Designing a minibinder against a DUF4375 domain-containing protein

A methionine sits on a helix of the target, offering its flexible, oily side chain to a binder. The target is a DUF4375 domain-containing protein from Pseudomonadota, possibly a single domain of it, and the binder has 88 residues. None of these binders has been made or tested, so all structures and binding effects are predictions.

Target sequence: MENSSPAEKFFNNYNPSMEDQICFAWNGKHAESFEDSNMLFRREVCEIFKTEKNKASIELIAALYKAETLFAYEAWGVNRVVSELAQEMLERGGSAYLVTYAKGIRGMDVFIESARIKLSQGRYKELLSYCQSKFDNGGDEDLIADAWDMLIKRFTGLAGLA

Starting binder: SLHIRMLDMRVTADDERVEVDLTFAPDPEAPDDDPELAAAVRGKGAVTGLTAARRDMIRARAAELIDRLLEDEGSPHAGLPITVTLHN

Predicted structure:
Amino acid sequence: MENSSPAEKFFNNYNPSMEDQICFAWNGKHAESFEDSNMLFRREVCEIFKTEKNKASIELIAALYKAETLFAYEAWGVNRVVSELAQEMLERGGSAYLVTYAKGIRGMDVFIESARIKLSQGRYKELLSYCQSKFDNGGDEDLIADAWDMLIKRFTGLAGLA
Amino acid sequence: SLHIRMLDMRVTADDERVEVDLTFAPDPEAPDDDPELAAAVRGKGAVTGLTAARRDMIRARAAELIDRLLEDEGSPHAGLPITVTLHN
């Protein structure tokens, strides 16, 4: 611990006030001029997450997921870590993280990549029940009804594969 | 930039091929500076307002991602031809 890298110290000591060091920090430019000033450091933290998943706080997992899915939405390619982040976030955090998950999968790359997540059957049941309630009420202020319906289809499909 | 919201993906396969059906809607949170997305929203269908080249790019990218997914998961369908159909 005392000889750990800055990324390891960040990972082990994360609290939400530190999010600005890993958030998607886009310069607003496209193509060759595209820059995300936090990308390299965030990727180092993601590498630690891949090997120490259960030690990551749920708040860190959600912050990494938001940043990497925003990156994927605005840039080329998707980091595979997004599916591992989504899996931990939903299995550990449950329905409290459905809005965060849904916003991340709105793009095709993340939608396809996150199709590999595997949750417990109890978690699928909880998530489906929550989504069904939101859809039956016509959506809410966070997601429109079509987004809740999309989540129902997603988890129905994933539950059949688990 | 492909700021199109995904609504559904359905994957079916047999011994000869993999078929992927992607359903889209315009992303209401997408930046207004994407003229192709703005045209899709005015056309009332995610993919009907896109050029043929953009639809080809979407199909090719989706096929690439699905192929990688099938290979990584060890699917018996890995390596089969993939046909992607876009819906709105």

That methionine is M108, with F111 and I112 nearby and the charged R80, R106, D109 and R116 around them. The binder meets this surface with its first strand, its second helix and a loop. Each variant is compared with the reference, the best design so far, and the position changed is always the binder's.

What does D72W do on the second helix? Result: the variant is expected to be a weaker binder. Aspartate forms salt bridges with the target's R80 and R116, whereas tryptophan finds no lasting partner. The binder's E73 also loses its bridge to the target's K118. Giving up these charge pairs probably explains the decline.

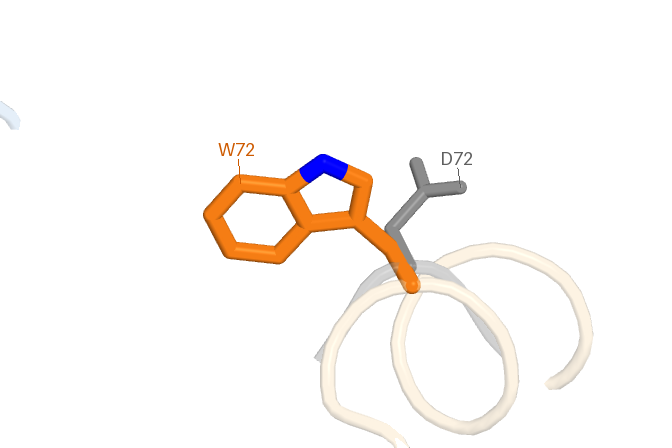
D72W, with the old binder overlaid on the new pose and no target residue near enough to draw; close-ups show the old side chain in gray, the new in orange and target residues in blue. Here and below, any dashes link polar atoms that lie close in one sampled model; the discussion ignores those that don't recur across predictions.

How about L22Q, on the second strand? Result: expected binding is about the same. Leucine only grazes the target's M108, and glutamine grazes M108 and I112. So marginal a contact appears to tolerate a polar side chain.

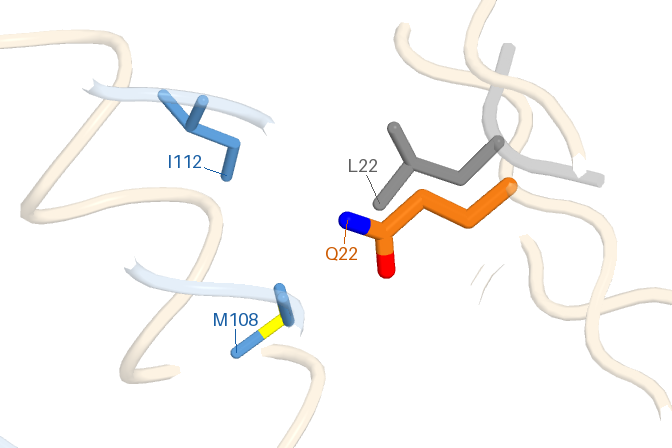
L22Q with target residues M108 and I112.

What follows from F24L, on the same strand? Result: the variant is expected to bind about as well. Phenylalanine brushes the target's M108, and the smaller leucine makes no consistent contact. The binder's M6 also loses its backbone hydrogen bond to the target's R106, at no apparent cost.

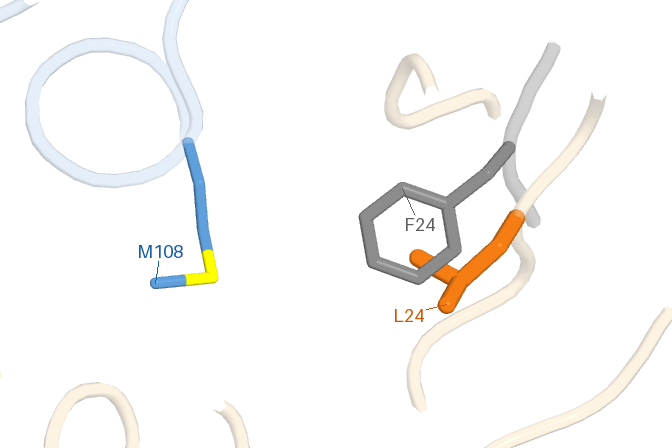
F24L with target residue M108.

How does I58K fare on the second helix? Result: it is expected to be neither a stronger nor a weaker binder. Lysine lies against the target's M108 as isoleucine does, perhaps using the hydrocarbon stretch below its charged tip.

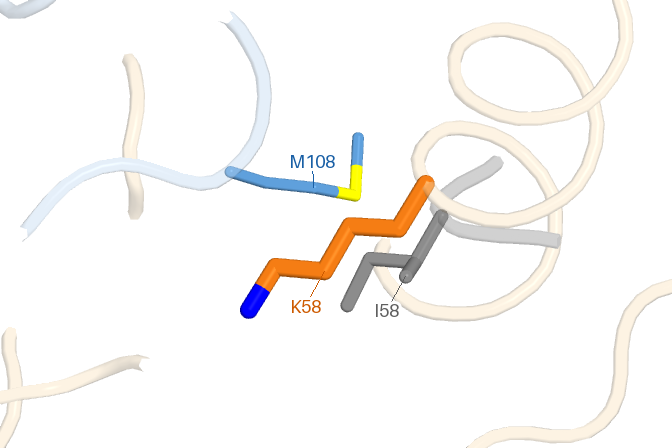
I58K with target residue M108.

What happens with G43D, on the first helix? Result: this variant is expected to be a stronger binder, and it becomes the reference. Neither glycine nor aspartate holds a contact with the target. Elsewhere, the binder's S1 gains a hydrogen bond to the target's Y73 and F24 settles against M108, while the binder's H3 and E73 lose contacts. The effect may be indirect, but the contacts do not explain it.

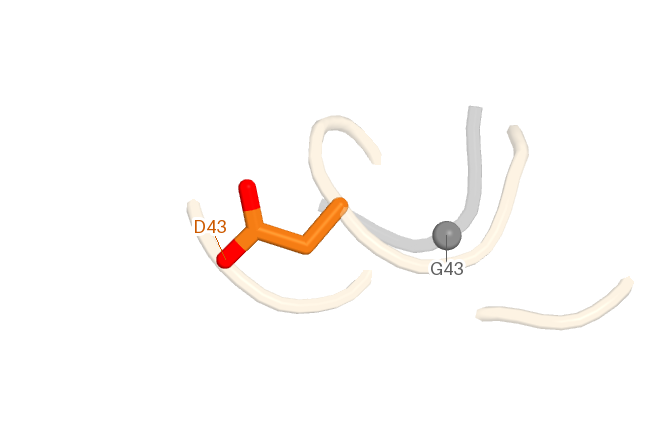
G43D, with no target residue near enough to draw.

And E64S, on the second helix? Result: no real change in binding is expected. Neither side chain engages the target, which may be why the charge is dispensable. The binder's R61 gains a hydrogen bond to the backbone of the target's W76, without evident benefit.

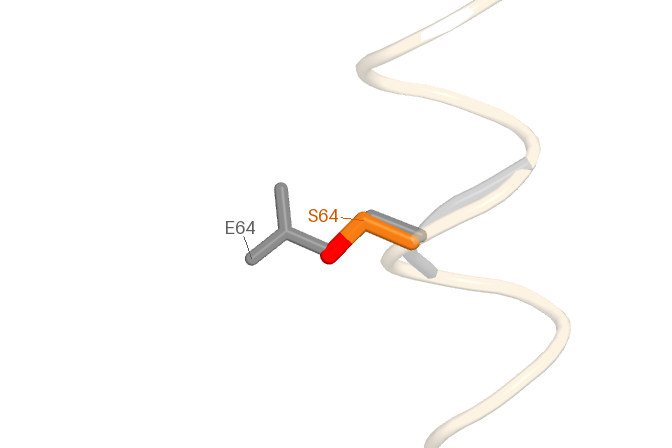
E64S, with no target residue near enough to draw.

What does P31A do in the loop? Result: the variant is expected to match the reference. Proline skims the target's Y73 and E74, and alanine lets go of both, suggesting that these glancing contacts contribute little.

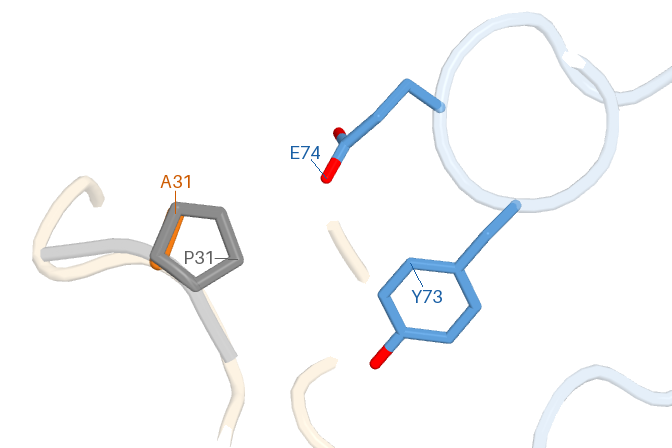
P31A with target residues Y73 and E74.

What of M6E, on the first strand? Result: a weaker binder is expected. Methionine rests against the target's M108 and F111 and makes a backbone hydrogen bond with R106. Glutamate keeps the first two neighbours, adds G107 and bonds to the backbone of M108, but the R106 bond goes and nearby contacts rearrange. A charge is probably costly in such nonpolar surroundings.

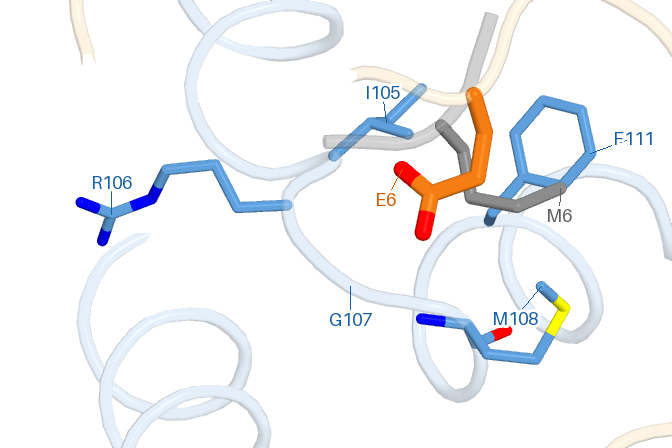
M6E with target residues R106, G107, M108 and F111.

Where does D72F lead? Result: the variant is expected to be a weaker binder. Phenylalanine lies along the target's R116, I117 and K118, but cannot form aspartate's salt bridges with R80 and R116. Together with D72W, this suggests that charge pairing is worth more here than an aromatic surface.

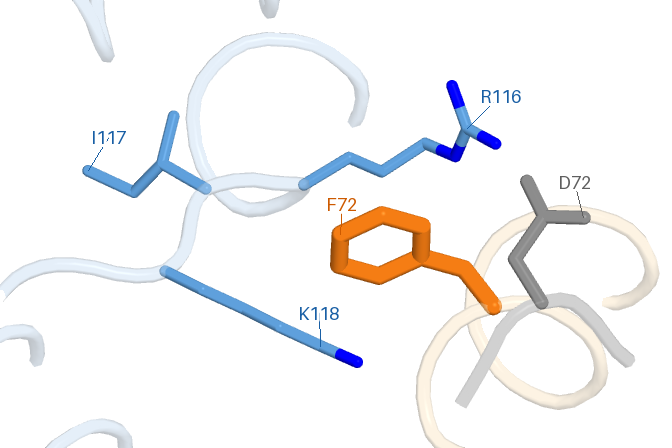
D72F with target residues R116, I117 and K118, the old binder overlaid on the new pose.

How does L69E do, one helical turn away? Result: binding is expected to be weaker. Leucine leans on the target's R116. Glutamate keeps that contact and forms salt bridges with R80 and R116, but also comes close to the target's negative E113. Repulsion, along with the cost of stripping water from a charge, may outweigh the new bridges.

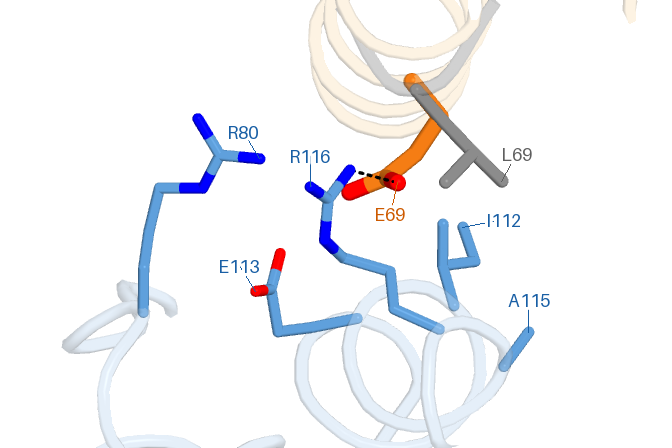
L69E with target residues R80, E113 and R116.

What about A62V, in the middle of the second helix? Result: this is expected to be a weaker binder. Alanine sits against the target's M108, while valine touches I112 instead, and the binder's F24 also loses M108. The added bulk may disturb a close fit.

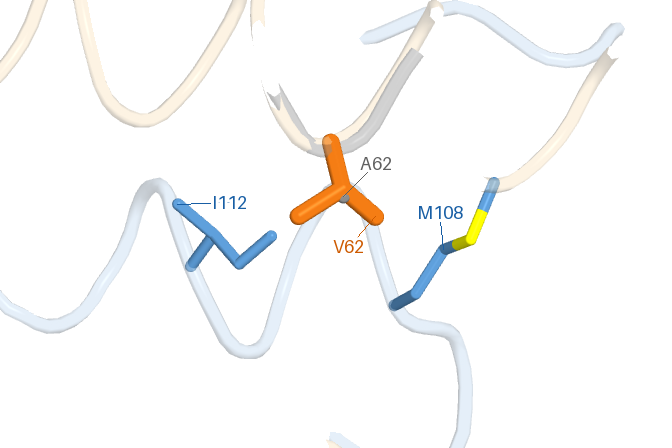
A62V with target residues M108 and I112.

What comes of L65N, on the same helix? Result: the variant is expected to bind more weakly. Leucine covers the target's D109 and I112. Asparagine still touches I112 and hydrogen-bonds to D109, while the binder's R68 comes near the like-charged R116 of the target. The new bond seems a poor trade for leucine's nonpolar surface.

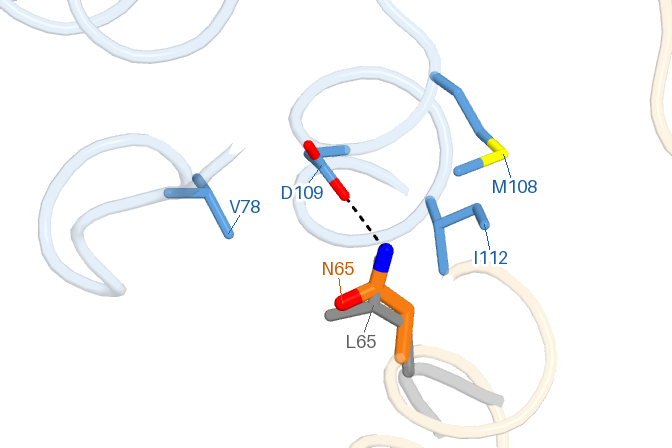
L65N with target residues D109 and I112.

How does D27L play out in the loop? Result: expected binding stays about level. Aspartate has a hydrogen bond to the target's Y73 and a salt bridge with R106, and leucine simply nestles against both. That contact, with a new bridge from the binder's R5 to the target's D146, may offset the lost polar bonds.

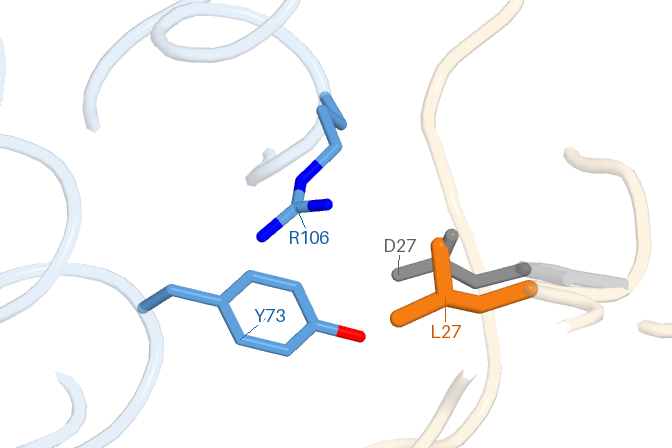
D27L with target residues Y73 and R106.

What does A62L bring? Result: the variant is expected to be a much weaker binder. Leucine reaches the target's I112 as well as M108, but the binder's R61 leaves M108 and M6 loses its backbone bond to R106. As with valine, the larger side chain seems to push the interface out of its arrangement.

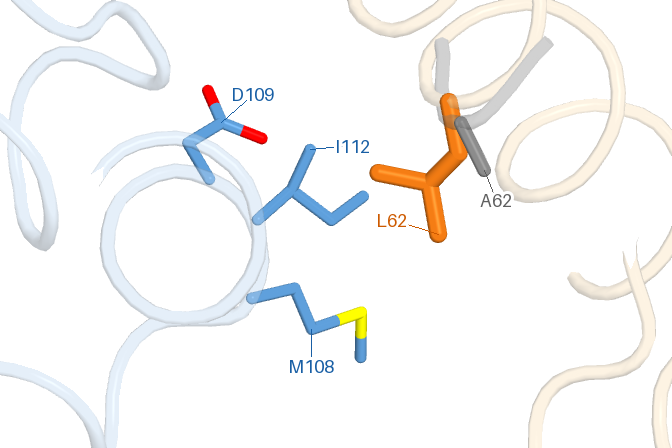
A62L with target residues M108, D109 and I112.

What happens with I58M? Result: a stronger binder is expected, and the change joins G43D in the reference. Both side chains touch the target's M108, and the only other difference is that the binder's L2 leaves W76, so the contacts offer no clear reason. Unbranched methionine may mould itself to M108 more easily. Lysine, also unbranched, brings no gain, so being nonpolar may matter too.

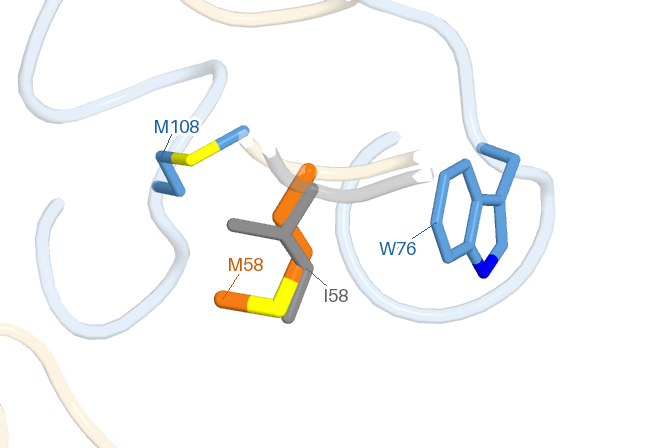
I58M with target residues W76 and M108.

And A62I? Result: this variant is expected to be a weaker binder. Isoleucine adds the target's I112 to alanine's M108 contact, while the binder's L22 loses M108. Its L2 and M58 reach the target's W76, yet that does not compensate. Valine, leucine and isoleucine all point to a shortage of room here.

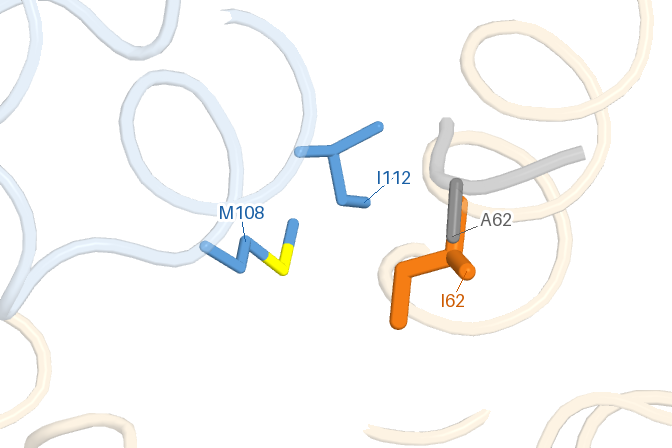
A62I with target residues M108 and I112.

How does L65Y fare? Result: a much weaker binder is expected. Tyrosine keeps leucine's contacts with the target's D109 and I112 and adds M108. However, the binder's F24 comes off M108, and S1 and D27 lose their hydrogen bonds to Y73. The large ring probably shifts the binder. Given L65N, this spot seems to suit a medium-sized nonpolar side chain.

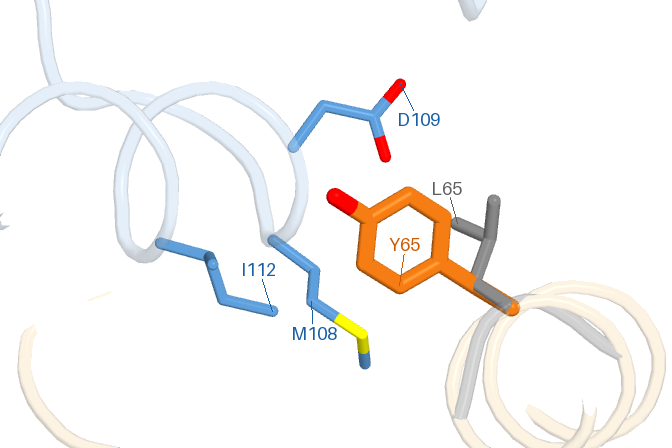
L65Y with target residues M108, D109 and I112, the old binder overlaid on the new pose.

What does E29Q do in the loop? Result: it is expected to be an equally good binder. Glutamate's salt bridge with the target's R106 gives way to glutamine's light touch on K103 and R106. This bridge at the rim appears to be worth little.

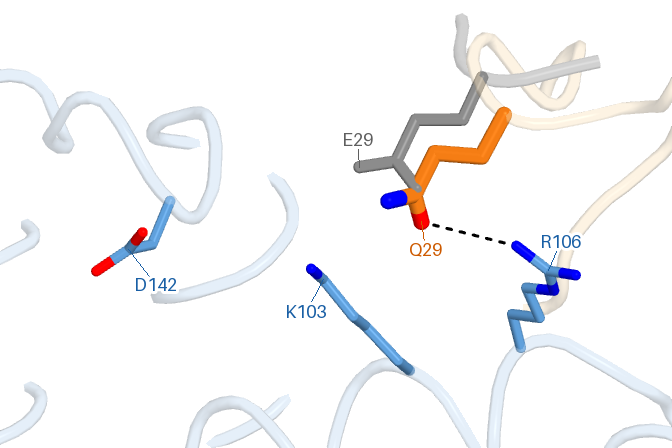
E29Q with target residues K103, R106 and D142.

The best design overall carries G43D and I58M. It is expected to be a much stronger binder than the starting design, and its interface is predicted with confidence.

Final binder: SLHIRMLDMRVTADDERVEVDLTFAPDPEAPDDDPELAAAVRDKGAVTGLTAARRDMMRARAAELIDRLLEDEGSPHAGLPITVTLHN

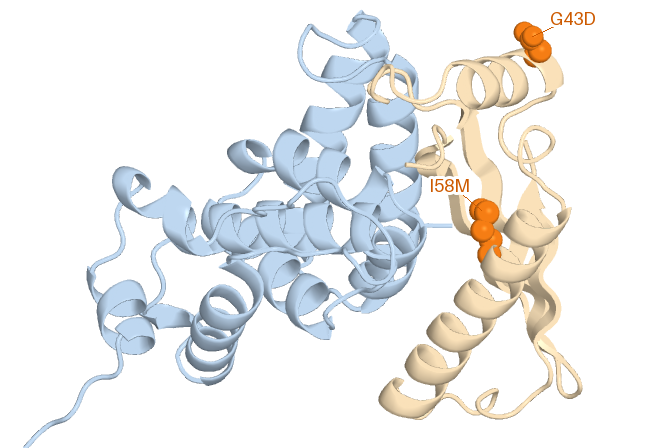
The final complex, with the target in pale blue, the binder in pale orange and the side chains that differ from the start as orange spheres.

So what does this target want? The predictions favor a close, nonpolar fit over its M108, F111 and I112. On the binder, that means methionine rather than glutamate at 6, methionine at 58, a small alanine at 62 and leucine at 65. The binder's M9 and I66 also cover this patch, and R61 pairs with the target's D109, though none of these is varied. Near the target's R80 and R116, the predictions favor aspartate at 72 and leucine at 69. They also favor aspartate at 43, away from the interface, for reasons that remain unclear. Binder positions 22, 24, 27, 29, 31 and 64 tolerate the changes tried.

The predictions argue against extra bulk at 62, a large ring or a small polar group at 65, a negative charge at 6 or 69, and an aromatic residue at 72. A new contact is no guarantee of a predicted gain, since it can come at the expense of the fit around it.